# Tuning a nanobody against a Vibrio galectin

A phenylalanine on a strand is the landmark of this site, which it shares with leucines, acidic side chains and one face of a helix. The target is a galectin from Vibrio, possibly just one domain of it, and the binder is a nanobody of 126 residues.

Target sequence: MILELIDDKVGGFKVVVNGTHFGSFDQINGNSEPFRYFPKLTDRMTGDHFVMIGQELNRLNQKFSKTG

Starting nanobody: DVQLVESGGGLVQAGGSLRVSCAASGRTSSIKSMGWFRQAPGKEREFVAAIILKFGITYYADSVKGRFTISRDSAKNTVYLQMNSLKPEDTAVYYCAAGERIILGPKGFESAELYWGQGTQVTVSS

Computed backbone of the complex, before any changes:
């Protein structure tokens, strides 16, 4: 299973898994907040999709995971 | 085209440290990621570390996690691999790689569609 992150040029990523678009990672209030996952095609996602996408979301947000 | 030039390889004793660097030139504006692979004699080339340049997000192979650190110079298209606590099994030719796409697979960063440097030898003696 291969995940591609495609820069959407407006501060987020299109999330593509094995060639299928399963939504996006984006920041609601610009780069001051963590990325959020905005899913598509969730009725076609397996547990592996959720795990893989979630792990990459956490990695994207590594700098935001610490408390002030 | 993109050209990648590695430097900083050499001979080091086990437990030692070494820093290798890679400078990208040419059409670098489309490069989204840079990283390192290595190849030991008789083995396949394997992923070591990568960084997503725009966001500074880093990826590491399990075998180097906690010992190696990838970083970048934002003023130049240069990435560094700081290798600490080196072991004889780290002996390999280290290849710089750059990609226009951010592709992640089961073993970390995928090697397909990457630009490659010529490699730099790292030898760790026991």
């Amino acid at each position: 299973m291969i995940l591609e992150l495609i820069d959407d040029k407006v501060g987020g990523f299109k999330v593509v898994v094995n060639g299928t678009h399963f939504g996006s990672f984006d920041q609601i209030n610009g780069n001051s907040e963590p990325f959020r996952y905005f899913p598509k095609l969730t009725d076609r996602m397996t547990g592996d999709h959720f795990v893989m996408i979630g792990q990459e979301l956490n990695r994207l947000n590594q700098k935001f995971s610490k408390t002030g | 085209d993109v050209q990648l030039v590695e430097s900083g390889g050499g001979l080091v004793q086990a437990g030692g440290s070494l820093r290798v660097s890679c400078a990208a030139s040419g059409r670098t504006s489309s490069i989204k990621s840079m990283g390192w692979f290595r190849q030991a004699p008789g083995k396949e080339r394997e992923f070591v570390a990568a960084i997503i340049l725009k966001f500074g997000i880093t990826y590491y192979a399990d075998s180097v996690k906690g010992r190696f650190t990838i970083s970048r110079d934002s003023a130049k298209n240069t990435v560094y691999l700081q290798m600490n606590s080196l072991k004889p099994e780290d002996t390999a030719v280290y290849y710089c790689a750059a990609g226009e796409r951010i592709i992640l697979g089961p073993k970390g960063f995928e090697s397909a569609e990457l630009y490659w440097g010529q490699g730099t030898q790292v030898t760790v003696s026991s």

All structures and binding outcomes here come from computation, not experiment. Numbering is sequential along each chain, with no antibody scheme.

Two nanobody loops form the starting interface. In CDR2, K54 makes a salt bridge with target D7, while F55, I57 and Y59 lie against target F13, F35 and the helix. In CDR3, R101 pairs with target E4, and the backbones of I102 and L104 hydrogen-bond to those of target L5 and L3. Each candidate is made from, and compared with, the best design so far, which I call the template.

## 1. T58E and G105L

These mutations leave predicted binding about the same. Binder T58 only grazes target R59, and binder G105 only grazes target M1, so neither has much contact to lose. The candidate has no reliable pose to show what the larger side chains do, and the template stays.

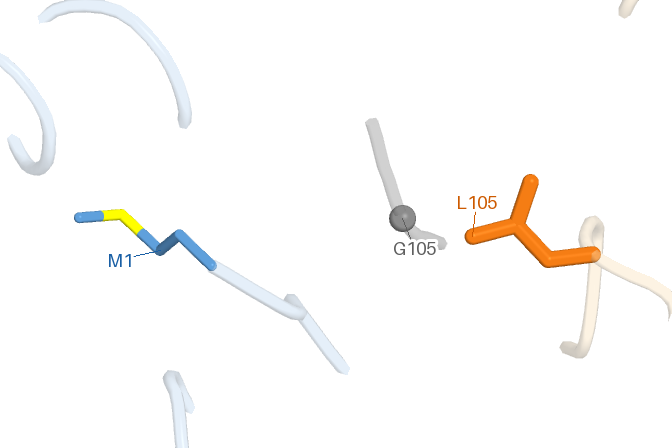
G105L near target M1, overlaid on the template's pose, with the old side chain gray, the new one orange and target residues blue. Dashes in these pictures mark polar contacts in a single prediction; a bond that most other predictions lack is treated as absent in the text.

## 2. T58I and R101K

This candidate is a poorer predicted binder. T58 is peripheral, but R101 makes the salt bridge to target E4. Lysine keeps the charge with less reach and fewer hydrogen-bonding options, which could matter. With an uncertain pose and two mutations, the cause remains open.

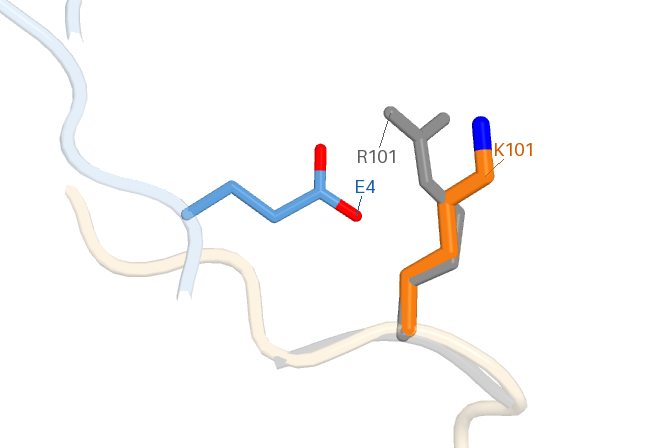
R101K beside target E4, overlaid on the template's pose.

## 3. Y59R and L104V

Together these are expected to hurt. Binder Y59 hydrogen-bonds to target E56 and rests against target R59, so an arginine there would bring like charges together. L104 also touches target E56, which the shorter valine may not reach. Both explanations are tentative, since the candidate cannot be placed with confidence.

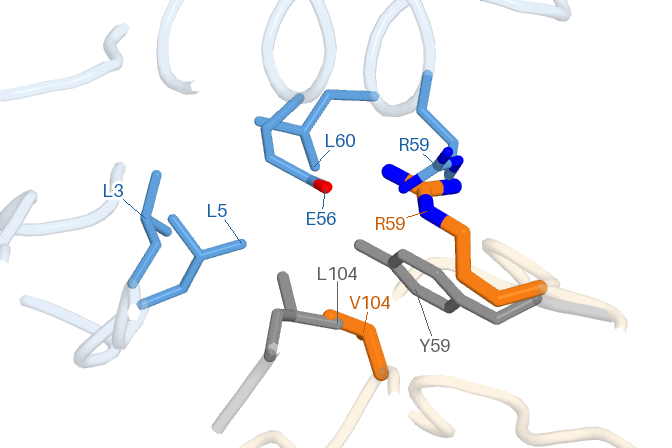
L104V and Y59R overlaid on the template's pose, with target L3, L5, E56, R59 and L60.

## 4. F55K and I102E

The modelled interface deteriorates with this pair. In the template, F55 sits against target F13 and F35, and I102 against target L5. No dependable pose emerges, but putting charges into these nonpolar contacts probably carries a cost for stripping away their water.

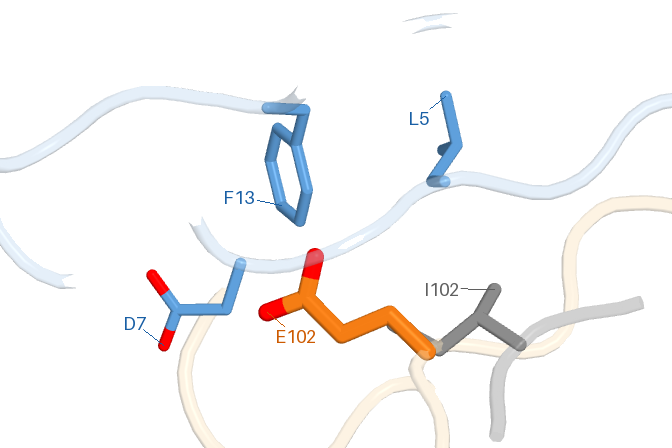
I102E overlaid on the template's pose, with target L5, D7 and F13.

## 5. Y59W and E113A

This candidate is a far better predicted binder and becomes the template. W59 gives up tyrosine's hydrogen bond and contact with target E56 but still lies against target R59, and a broad indole ring is a good partner for arginine's flat, charged end.

The pose also shifts: K54 trades its salt bridge to target D7 for contact with F13, and L104 now rests on target L3. Position 113 has no consistent target contact either way. Removing its negative charge might still help near an acidic site, so the credit belongs to the pair.

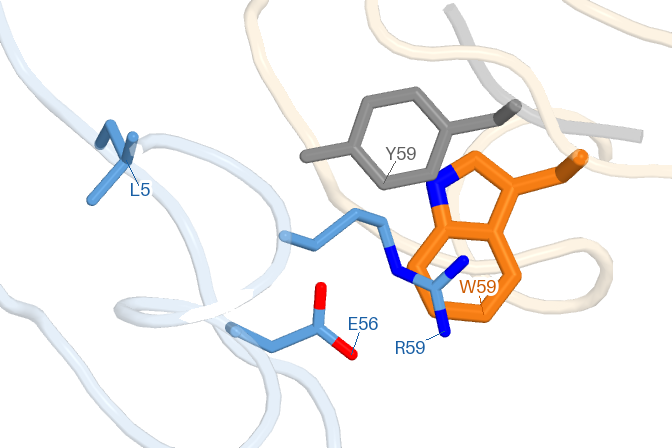
Y59W with target L5, E56 and R59.

## 6. T58P and W59L

Expect a much weaker binder from these mutations. Leucine removes the aromatic face that W59 presents to target R59. T58 scarcely touches that arginine, but proline there could distort the CDR2 backbone. The pose is too uncertain to distinguish these effects.

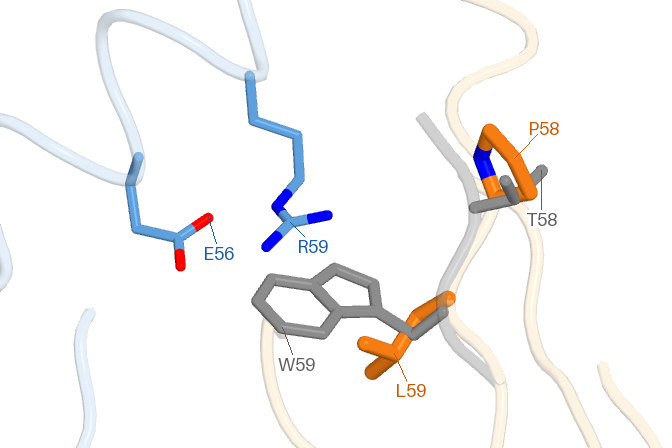
W59L and T58P overlaid on the template's pose, with target E56 and R59.

## 7. L104N

On its own, L104N is expected to hurt badly. The leucine nestles among target L3, L5 and E56 while its backbone hydrogen-bonds to L3. Asparagine has the same backbone groups, yet the candidate finds no convincing pose. I infer that the nonpolar side chain helps hold this stretch of CDR3 against the strand.

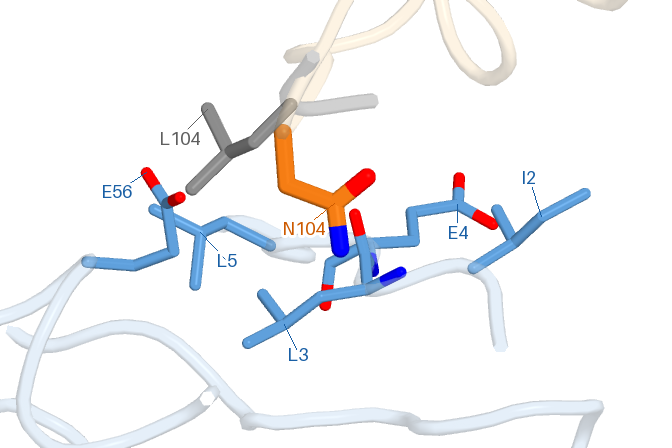
L104N overlaid on the template's pose, with target I2, L3, E4, L5 and E56.

## 8. T58V and W59F

The result is a much poorer predicted binder, with no trustworthy pose. Phenylalanine keeps a ring but offers target R59 less surface than tryptophan does. That suggests ring size matters, although valine at the lightly contacting position 58 could contribute to the loss.

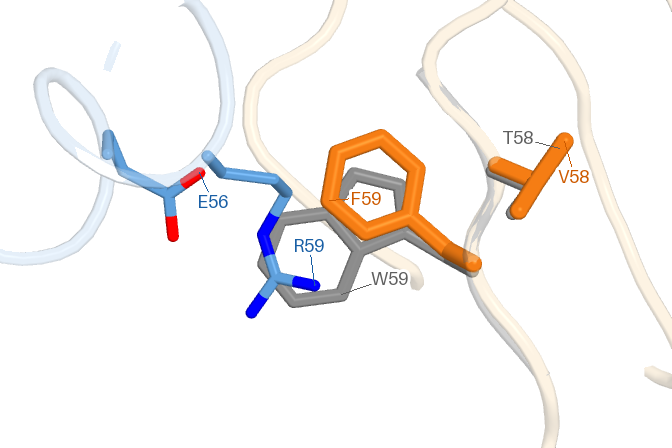
W59F and T58V overlaid on the template's pose, with target E56 and R59.

## 9. R101D and L104I

Here the modelled interface deteriorates sharply. Aspartate replaces target E4's salt-bridge partner with a like charge. Isoleucine stays hydrophobic but branches closer to the backbone, so it may fit poorly among target L3, L5 and E56. Either could explain why the pose is unresolved.

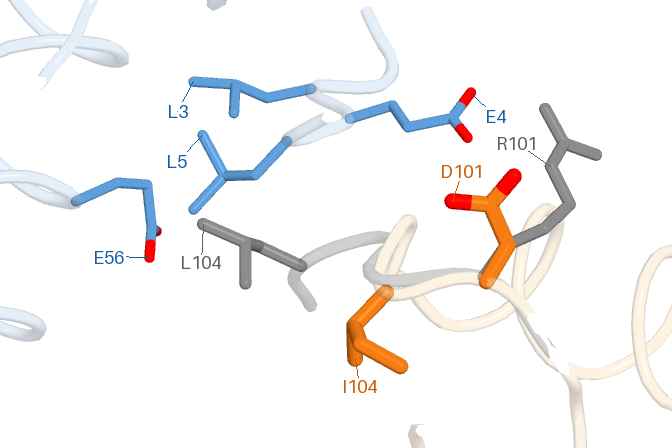
L104I and R101D overlaid on the template's pose, with target L3, E4, L5 and E56.

## 10. I102T and S111N

These mutations are expected to hurt a great deal. I102 meets target L5 through both its side chain and a backbone hydrogen bond, and threonine is smaller and more polar. S111 has no lasting target contact, making I102T the likelier cause, though it is not isolated and the pose is unreliable.

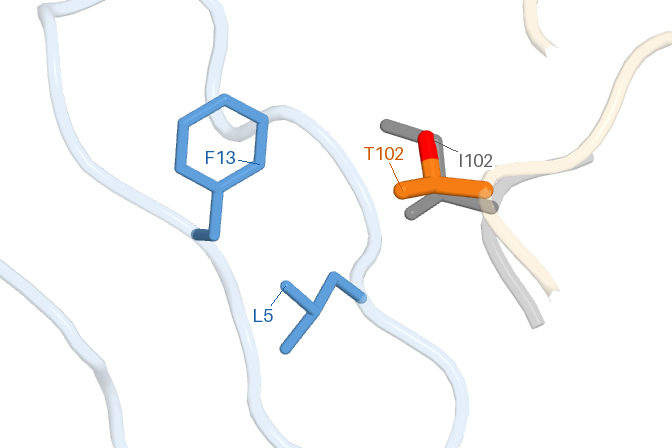
I102T overlaid on the template's pose, with target L5 and F13.

## 11. F55L and I103K

The modelled interface improves, and this candidate takes over as the template. Binder L55 keeps the contacts with target F13 and L60 but loses F35. K103 lies along target E4, as isoleucine did, and also reaches I2. Elsewhere, K54 regains its salt bridge to target D7.

Lysine plausibly suits this spot because its hydrocarbon stem can pack while its charge sits near an acidic strand. This comparison alone cannot divide the credit between the mutations.

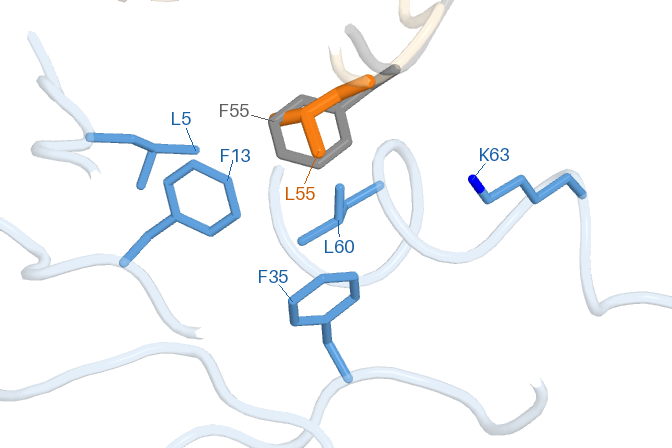
F55L with target L5, F13, F35, L60 and K63.

## 12. G105Q

This mutation is expected to help, and it is carried into the template. Glycine makes no regular target contact, whereas Q105 leans against target E56 and hydrogen-bonds to it. The amide can donate to the carboxylate, which the leucine in candidate 1 cannot do. That new link to the helix probably accounts for the gain.

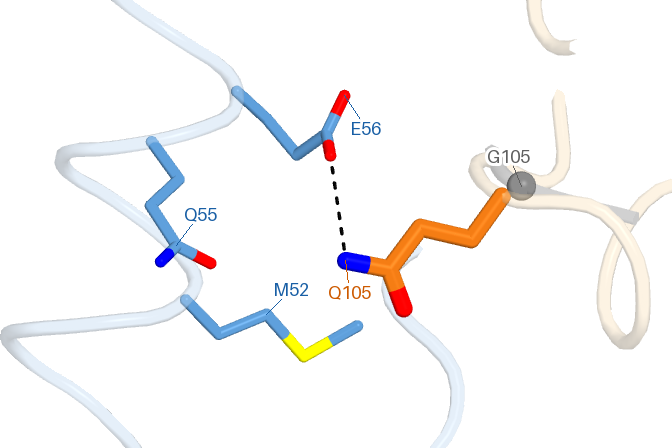
G105Q with target M52, Q55 and E56.

## 13. S33N and L55F

This combination is a far poorer predicted binder. S33, in CDR1, has no steady contact with the target, while L55 touches target F13 and L60. The bulkier ring might crowd the current arrangement, but earlier templates accommodate it, and there is no firm pose to check.

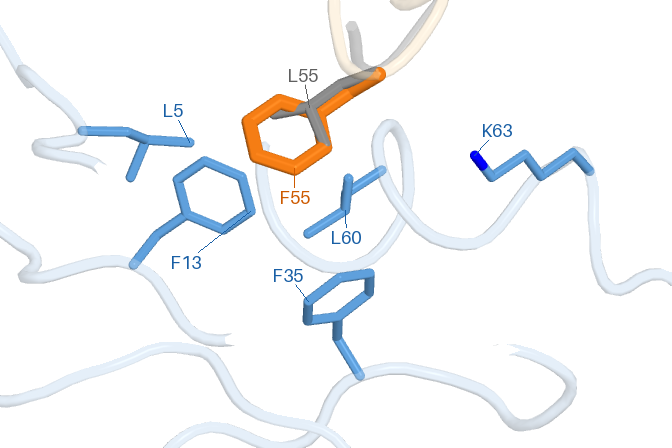
L55F overlaid on the template's pose, with target L5, F13, F35, L60 and K63.

## 14. L55F and I57T

A much weaker binder is expected from this pair, and its placement is uncertain. I57 lies against target R59 and L60, so threonine takes nonpolar surface away from the helix. L55F alters the neighbouring contact with target F13 and L60 at the same time, so neither can be singled out.

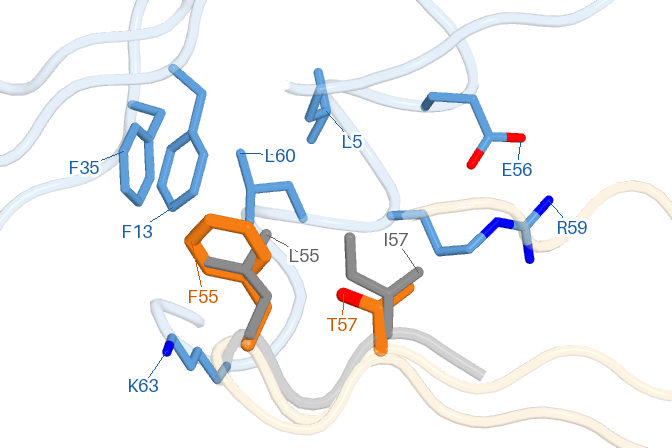
L55F and I57T overlaid on the template's pose, with target L5, F13, F35, E56, R59, L60 and K63.

## 15. K103I

Restoring isoleucine makes the modelled interface deteriorate markedly. I103 still touches target I2 and E4, but other contacts rearrange. Binder T58 gains a backbone hydrogen bond to target Q62, and Q105 now touches target L3 and hydrogen-bonds to its backbone. Meanwhile K54 loses contact with target F13, L55 with target L60, and I57 with target R59.

This isolates lysine as valuable in the current template. Its charge may help set the binder's orientation, although it makes no salt bridge of its own in the model.

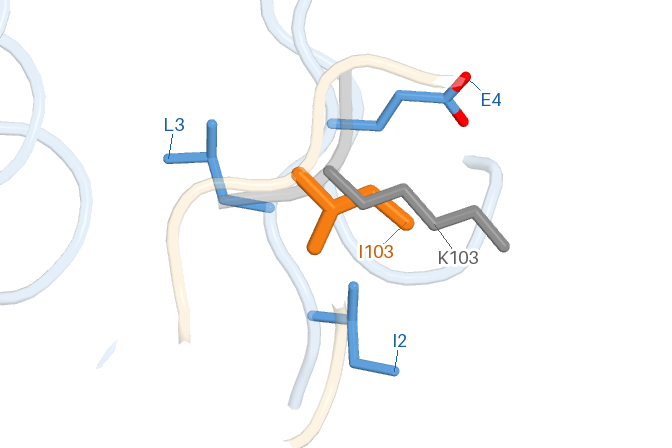
K103I with target I2, L3 and E4.

## 16. S33N

Alone, S33N gives a much poorer predicted binder with no settled pose. The contacts do not explain this, since the serine has no consistent partner on the target. It may support the shape of the binding loops. This mutation could also be enough to account for candidate 13, weakening the case against L55F there.

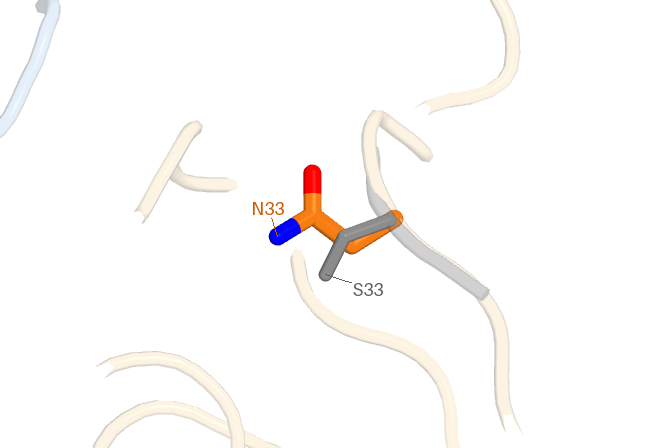
S33N, with no target residue close enough to be drawn.

## 17. R101K and K107H

The pair is expected to hurt severely. R101 both lies against target E4 and forms a salt bridge with it, while K107 merely brushes target I2. As in candidate 2, losing the arginine is the natural suspect, but a second mutation and a doubtful pose leave that unproven.

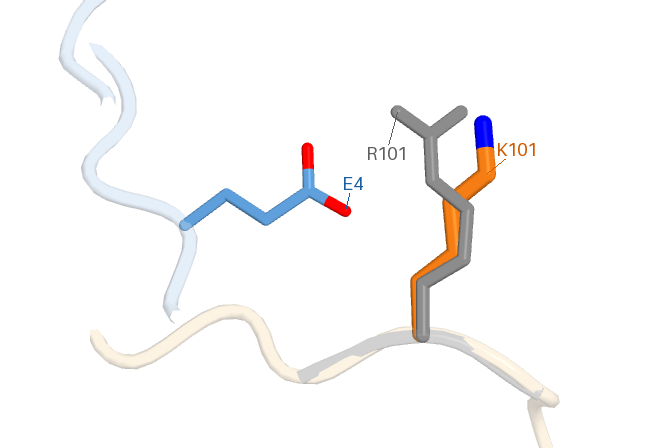
R101K overlaid on the template's pose, beside target E4.

## 18. L55M and G108P

This candidate is expected to be a far weaker binder. Methionine replaces the compact leucine against target F13 and L60 with a more flexible chain. G108 hardly touches target I2, but proline could forbid a backbone shape that CDR3 needs. Without a credible pose, both remain possibilities.

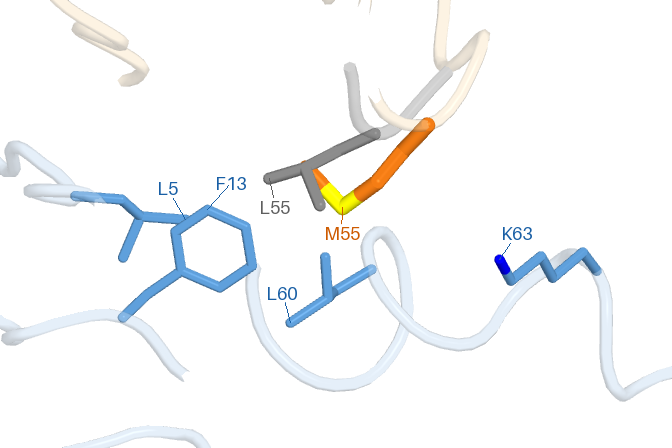
L55M with target L5, F13, L60 and K63.

## 19. R101K

By itself, R101K makes a far poorer predicted binder. The salt bridge and packing with target E4 disappear, and lysine finds no stable replacement contact. The pose shifts, and I102 loses its contact with target F13. Positive charge alone is not enough here, probably because arginine's reach and planar end suit E4. This mutation may also explain candidates 2 and 17.

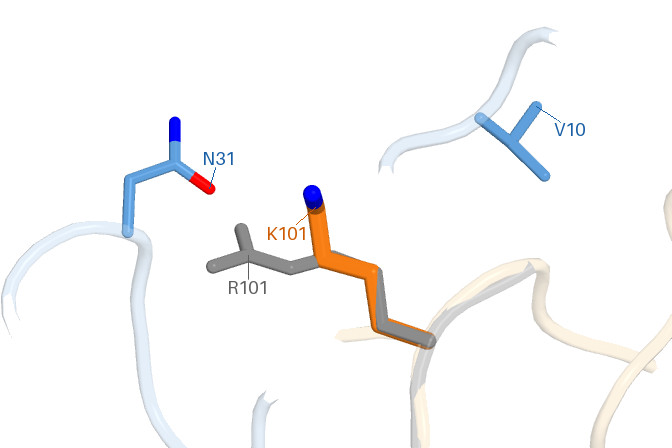
R101K with target V10 and N31, the template overlaid on the candidate's pose.

## The best design and what this target wants

The best design is candidate 12, carrying F55L, Y59W, I103K, G105Q and E113A. It is a far better predicted binder than the starting nanobody, though confidence in its modelled interface is only moderate.

Final nanobody: DVQLVESGGGLVQAGGSLRVSCAASGRTSSIKSMGWFRQAPGKEREFVAAIILKLGITWYADSVKGRFTISRDSAKNTVYLQMNSLKPEDTAVYYCAAGERIKLQPKGFESAALYWGQGTQVTVSS

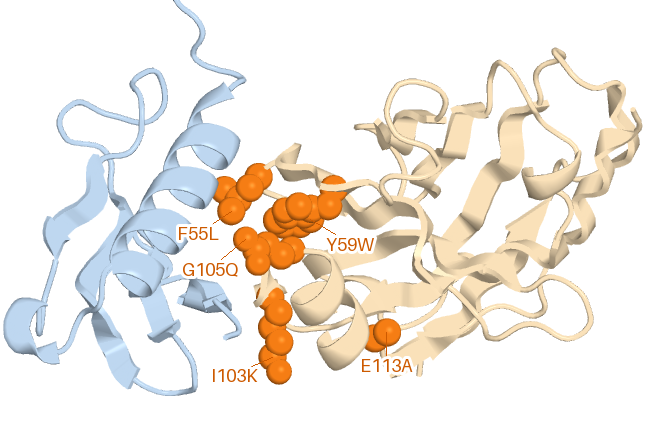
The final complex, with the target pale blue, the binder pale orange and side chains that differ from the start as orange spheres.

Along the target's strand, the predictions favor backbone pairing supported by hydrophobic side chains: binder I102 against target L5 and F13, and L104 against target L3 and L5. They also favor positive residues near the acids, with arginine specifically at 101 for target E4, lysine at 103, and the untested K54 paired with target D7.

On the helix, they favor a hydrogen-bond donor, Q105, for target E56. The best design also sets a large aromatic, W59, against target R59, and nonpolar L55 and I57 against target L60, although those positions are only varied alongside others.

The clearest things to avoid are asparagine at 104, lysine at 101, isoleucine at 103 and asparagine at 33, even though S33 makes no steady target contact. Paired mutations argue more tentatively against polar residues at 57 or 102, smaller side chains at 59, and prolines in these loops.